# Tuning a nanobody against a cyanobacterial phosphatase

The target, from a Cyanophyceae protein annotated as a DSP-PTPase phosphatase fused to an NAD+ kinase domain: MKTNQIEEIYNYLKLSDSVATGGQPTEAQLSLIKEAGYQVVVNLARSDSPRAIPNEQAIVESLGMQYASIPVDWENPTLEDVACFFSVMEASATQPVFVHCAANMRVSAFMYLYRLIHQGMSDEQAKSDLEKIWSPNDTWQAFIQQALKHYQHLSLHQEVGAAYFTSYD

The starting nanobody (VHH), numbered sequentially along its chain: QVQLVQSGGGLVQAGGSLRLSCAASVRLSRLLKIGWYRQAPGKQRELVADIIVGSFTNYADSGKGRFTISRDNAKNTVYLQMNRLKPEDTAVYYCHAQEKLEGPEEAWGQGTQVTVSS

Predicted complex (target, then binder):
Amino acid sequence: MKTNQIEEIYNYLKLSDSVATGGQPTEAQLSLIKEAGYQVVVNLARSDSPRAIPNEQAIVESLGMQYASIPVDWENPTLEDVACFFSVMEASATQPVFVHCAANMRVSAFMYLYRLIHQGMSDEQAKSDLEKIWSPNDTWQAFIQQALKHYQHLSLHQEVGAAYFTSYD
Amino acid sequence: QVQLVQSGGGLVQAGGSLRLSCAASVRLSRLLKIGWYRQAPGKQRELVADIIVGSFTNYADSGKGRFTISRDNAKNTVYLQMNRLKPEDTAVYYCHAQEKLEGPEEAWGQGTQVTVSS
Repeated sequence: MKTNQIEEIYNYLKLSDSVATGGQPTEAQLSLIKEAGYQVVVNLARSDSPRAIPNEQAIVESLGMQYASIPVDWENPTLEDVACFFSVMEASATQPVFVHCAANMRVSAFMYLYRLIHQGMSDEQAKSDLEKIWSPNDTWQAFIQQALKHYQHLSLHQEVGAAYFTSYD
Repeated sequence: QVQLVQSGGGLVQAGGSLRLSCAASVRLSRLLKIGWYRQAPGKQRELVADIIVGSFTNYADSGKGRFTISRDNAKNTVYLQMNRLKPEDTAVYYCHAQEKLEGPEEAWGQGTQVTVSS
């Protein structure tokens, strides 16, 4: 059935009461995202994607939502991309967020990293939602491992510092 | 090293307005985020507002609805418009920025006093 329901967004996946993900919504589907109660739209697709909506930011903002664009190169995702994404998600932690790219593949990988690193989710739990979308290829597996290694290193430095000040003050 | 030069601030009566400015030594597009924190005497420094990835604005509850953060990319400058000021807004206001570089590099402005009299 052709529908006007949010669940018909390409590769839609609801992760929690406050976070849903998908591939590229149509202009009409951006209205459904607003009607479903989302307040923030995060787009990881590049502007040259075949299904990219011209002026998507203006459309989203005219609907009364905030918009963040973090264009992730499919062939070369970066740790800077991850840092941008984490910053937006942390700032939006109390708001319903819809996160999309072209097909939810980039988003599912970034959400896996966020849930594992910042939300303390187990690898098994975070990976199960990623795997509903795809099995990451070699490039994306290497990128995921690079990001995990980078943030594991940062976490160890922070934990040692916090333990010294907390435990010995 | 990013340098942040602040201007604005001062003494204002309750209900008044002030506009803070912060000029960065680099293009704003090189920053992950830029905005303001404030610190009242005896309190911890707290976020007031920032702009993340150049367009996403984030506001702390204390100033939400009264404060507006904006930018002028040509001048590498961000602004905090503070309206309907209250005595509890009295604090030193610090511009803060973080670069997009792989390591967490942060920069702080020199601070500016905002004093709101009743």

The starting site combined a helical face of the target (E80, A83, C84, S87, V88, A91) with neighbouring strand residues (V40, Q66, A68). All three binder CDRs touched the helix, and CDR2 also reached the strands.

Every structure and every effect on binding here came from computation, not experiment. Each mutant was built from, and compared with, the best design so far, called the incumbent. All changes were made in the binder.

## The strand edge and the helix

When T57->L was made in CDR2, the binder was predicted to bind better. Residue 57 hydrogen-bonded to target Q66 through its backbone, so leucine kept that bond. Meanwhile, binder S55 gained a hydrogen bond to the backbone of target Y67, and binder F56 reached target A91, suggesting that the loop had settled differently. This mutant became the incumbent.

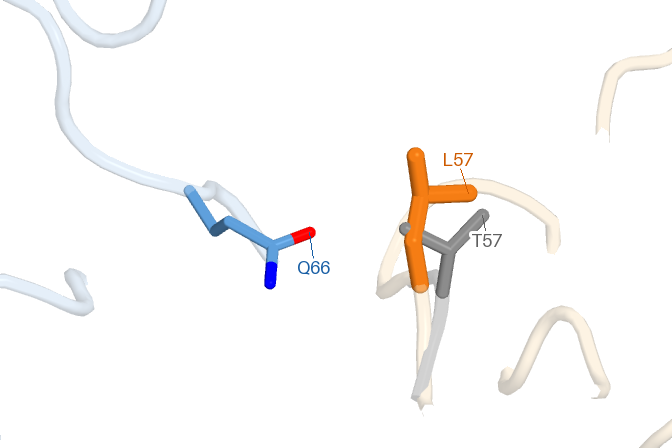
T57->L beside target Q66, with the old side chain gray, the new one orange and target residues blue. Only one of the repeated predictions is pictured each time, with dashes for its possible hydrogen bonds; the text counts only contacts that most of the models share.

With K100->L in place in CDR3, predicted binding was worse than the incumbent's. Lysine had lain against target E80 and C84, whereas leucine reached only E80, and the binder's S55 hydrogen bond disappeared. Lysine's length and positive charge probably suited this acidic spot.

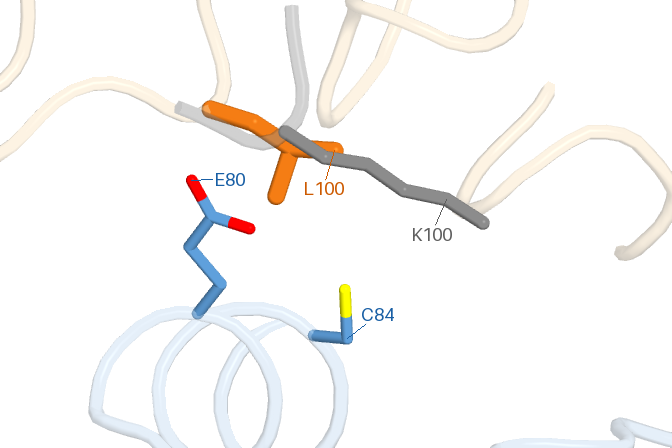
K100->L with target E80 and C84.

## CDR2 and its neighbours

Benchmarked against the incumbent, the mutant with K33->Y and F56->V ranked far lower for predicted binding. It had no reliable docked arrangement. Binder K33, in CDR1, had only grazed target S87, but F56 had covered target V40, Q66, A91 and S92. Valine may have been too small for that patch, though the tyrosine could also have contributed.

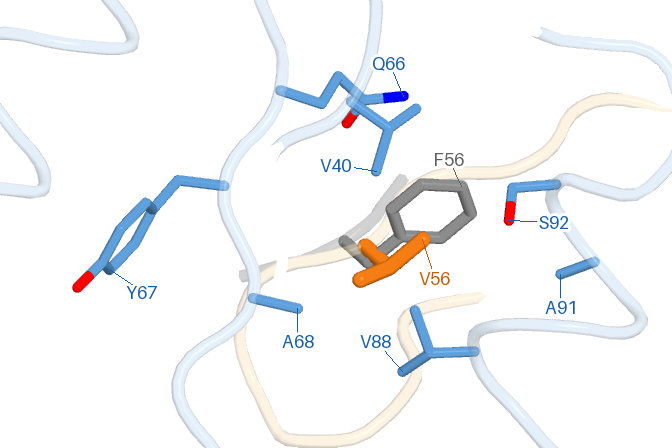
F56->V laid onto the incumbent's pose, near target V40, Q66, A91 and S92.

Owing to I52->L and L57->F together, the modelled complex weakened greatly. Isoleucine had rested against target S87, while leucine only brushed S87, V88 and A91. Binder F57 kept the backbone bond, but the binder's S55 hydrogen bond and its N58 contact with target A91 were lost. Either new shape could have unsettled CDR2.

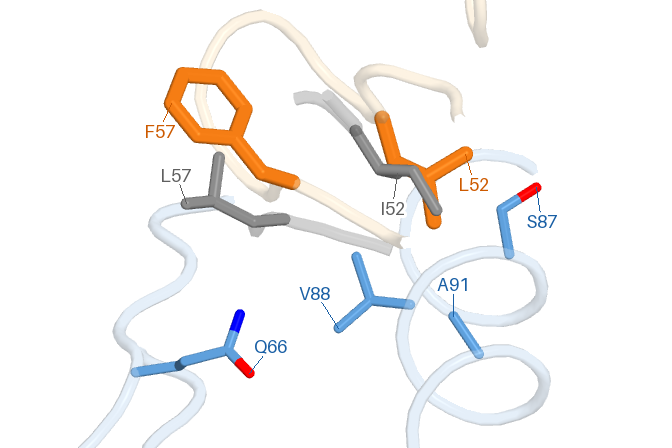
I52->L and L57->F with target Q66, S87, V88 and A91.

Swapped into the incumbent, S55->G and L57->P severely impaired predicted binding. No dependable placement emerged. Both original residues had hydrogen-bonded to the target strand, at Y67 and Q66. Glycine lacks serine's hydroxyl and proline lacks a backbone NH, so both bonds were plausibly at risk.

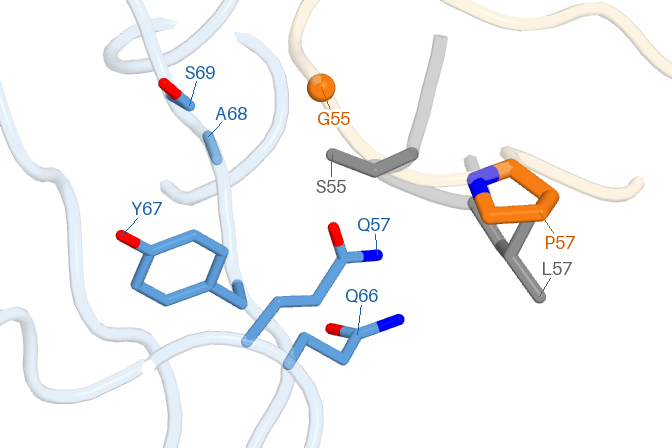
S55->G and L57->P along target Q66, Y67, A68 and S69.

Predicted affinity for the mutant carrying F56->I, K100->Y and E102->D was badly compromised. Its position on the target was uncertain. The changes removed the ring over target V40, the lysine beside target E80 and the CDR3 glutamate that had touched target L79, and their effects could not be separated.

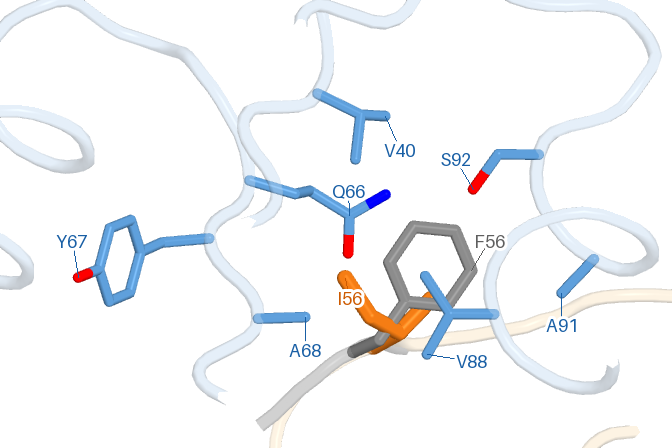
F56->I near target V40, Q66, A91 and S92.

When L57->Y, N58->S and K100->D were made, the binder was expected to bind far worse. The model found no convincing complex. Serine shortened the side chain that had met target A91, and aspartate would have put a negative charge beside target E80. Repulsion was plausible, but untested on its own.

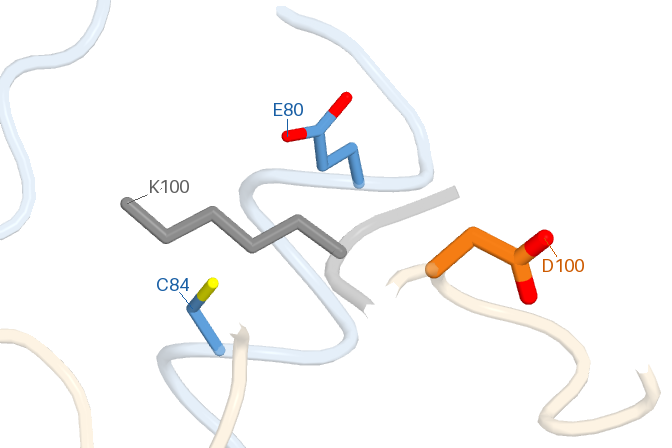
K100->D laid onto the incumbent's pose, beside target E80 and C84.

With S55->I alone in place, the target was predicted to be engaged far less well. The docking became unreliable. Serine had hydrogen-bonded to the backbone of target Y67, which isoleucine's bulky hydrocarbon side chain cannot do. This position appeared to favor a compact polar residue.

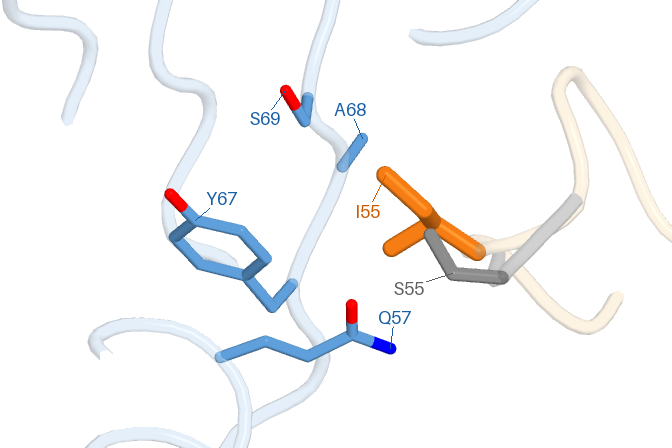
S55->I laid onto the incumbent's pose, near target Y67, A68 and S69.

## The helical face and the adjoining patch

Set against the incumbent, the L32->F mutant in CDR1 ranked far lower for predicted binding. Leucine had sat on target A83 and C84, while the ring lay on C84 and S87. Binder L101 picked up A83, but binder I52, K100 and E102 lost contacts with target S87, C84 and L79, respectively. The larger ring seemed to disturb its neighbours' fit.

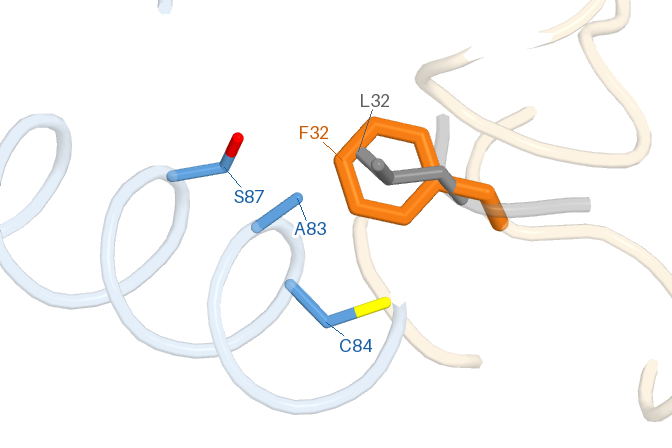
L32->F against target A83, C84 and S87.

Owing to F56->Q and E102->L, the complex was predicted to weaken sharply. No trustworthy binding geometry remained. Glutamine offered a polar amide where the ring had covered a partly hydrophobic patch around target V40. That was a likely mismatch, although losing the glutamate beside target L79 may also have mattered.

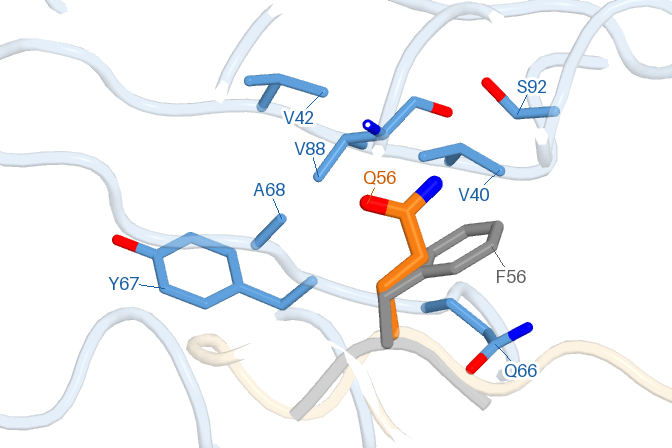
F56->Q laid onto the incumbent's pose, near target V40, V42, Q66 and V88.

Introduced together, L32->Y and I52->F greatly impaired computed binding. The binder could not be placed with confidence. Two aliphatic side chains that had fitted against target A83, C84 and S87 became rings, which may have crowded the helix.

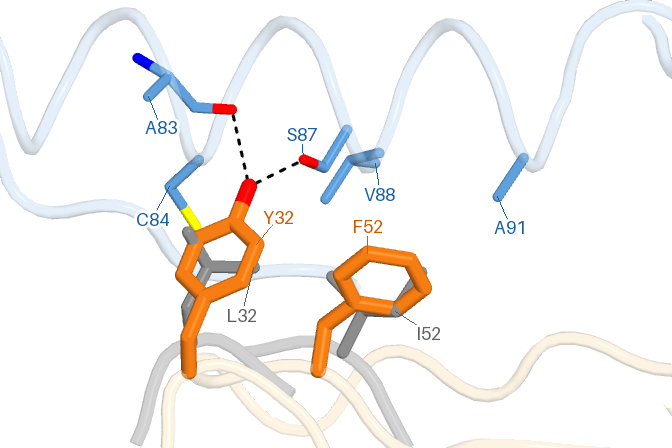
L32->Y and I52->F facing target A83, C84, S87, V88 and A91.

Expected affinity with F56->G and L57->F fell steeply. The model settled on no credible arrangement. Glycine left no side chain to cover target V40, Q66, A91 and S92, and a ring one position along, where leucine had held Q66 through its backbone, evidently did not compensate.

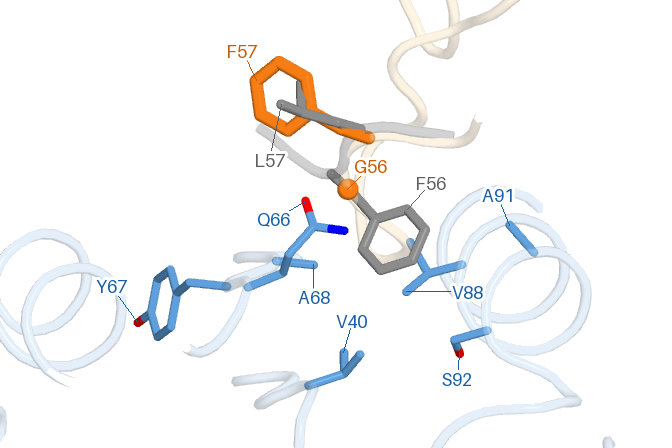
F56->G and L57->F laid onto the incumbent's pose, near target V40, Q66, A91 and S92.

## Around the CDR2 and CDR3 loops

When V53->A, S55->N and L101->A were made, the binder was predicted to bind better. Valine 53 had touched target I70, C84 and V88, and alanine kept only C84. Asparagine moved the hydrogen bond from the backbone of target Y67 to that of S69. Binder A101 grazed target E80, where leucine had made no lasting contact.

Binder F56 also traded target A91 for A68 and V88, while binder E102 left target L79. The smaller residue 53 may have let the ring reseat, but no single change could be credited. This mutant became the incumbent.

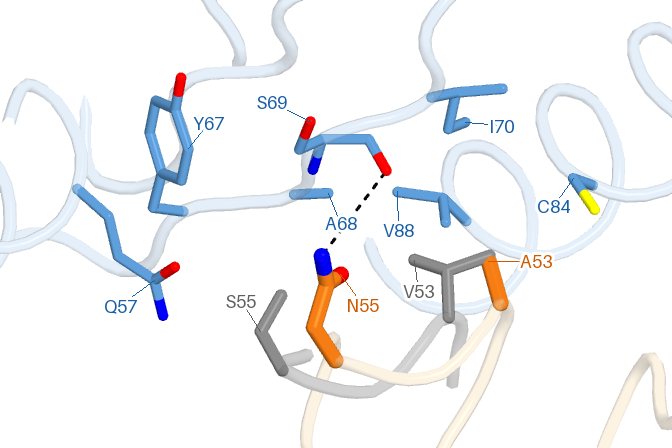
V53->A and S55->N with target Y67, S69, I70, C84 and V88.

With F56->L, L57->A and K100->W in place, predicted binding was far worse than the incumbent's. No well-defined complex resulted. The mutant gave up the ring on target V40, Q66, A68 and V88, trimmed its neighbour, and replaced the lysine on target E80 and C84. Any of these could have been costly.

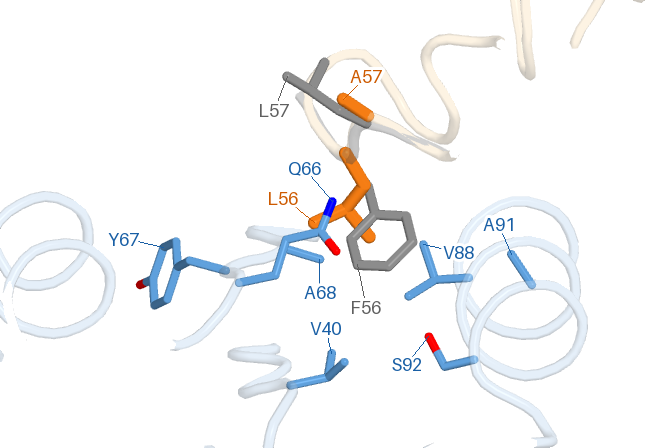
F56->L and L57->A laid onto the incumbent's pose, near target V40, Q66, A68 and V88.

Benchmarked against the incumbent, the mutant with G54->N and P104->Y ranked higher for predicted binding. Neither original residue had touched the target consistently, and asparagine 54 did not either. The CDR3 tyrosine, however, lay against target A83, H150 and L154 and hydrogen-bonded to H150. That extension of the interface was the likelier explanation, though it was never tested alone. Both changes entered the incumbent.

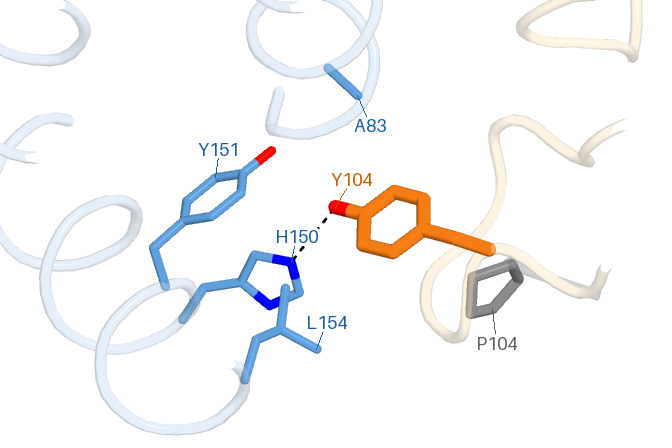
P104->Y with target A83, H150, Y151 and L154.

Owing to L32->G, the modelled complex weakened greatly. Leucine had spanned target A83, C84 and S87, whereas glycine scarcely reached C84, and binder Y104 lost its hydrogen bond to target H150. Together with the aromatic replacements, this suggested that position 32 needed a medium-sized hydrophobic side chain.

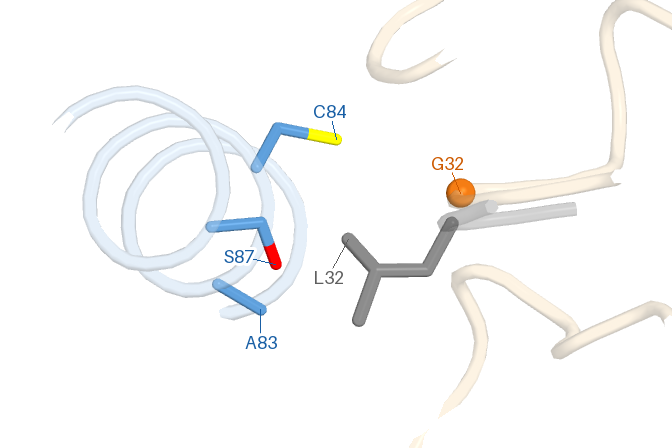
L32->G against target A83, C84 and S87.

## What this target wants

The best design carried V53->A, G54->N, S55->N, T57->L, L101->A and P104->Y. It had a confidently modelled interface and was predicted to bind far better than the start.

Its sequence: QVQLVQSGGGLVQAGGSLRLSCAASVRLSRLLKIGWYRQAPGKQRELVADIIANNFLNYADSGKGRFTISRDNAKNTVYLQMNRLKPEDTAVYYCHAQEKAEGYEEAWGQGTQVTVSS

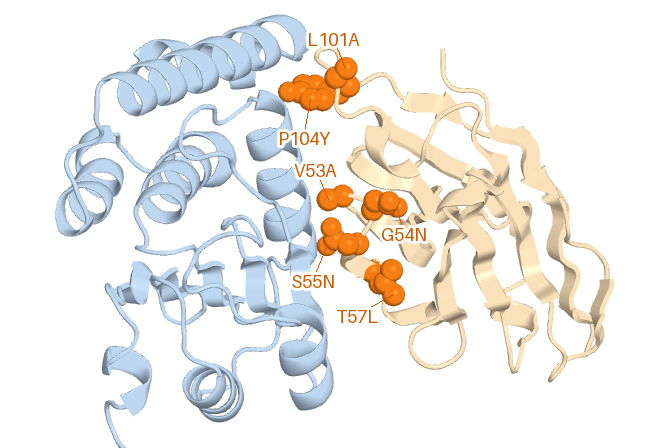
The final complex, with the target pale blue, the binder pale orange and side chains differing from the start as orange spheres.

Along the helix, the predictions favored aliphatic binder residues: L32 on target A83, C84 and S87, I52 on S87 and V88, and a small A53 on C84. Binder N58 met target A91, and the long, positive K100 lay on target E80 and C84.

At the strands, they favored a compact hydrogen-bonding side chain at binder position 55, the F56 ring over target V40, Q66, A68 and V88, and L57 with its backbone bonded to Q66. In CDR3, they favored Y104, whose ring and hydrogen bond suited the patch around target H150 and L154, with binder E102 also touching H150.

The clearest things to avoid, each computed as a single change, were phenylalanine or glycine at 32, isoleucine at 55 and, less severely, leucine at 100. Every mutant that replaced I52 or F56 also fared far worse in prediction, though always with other changes present.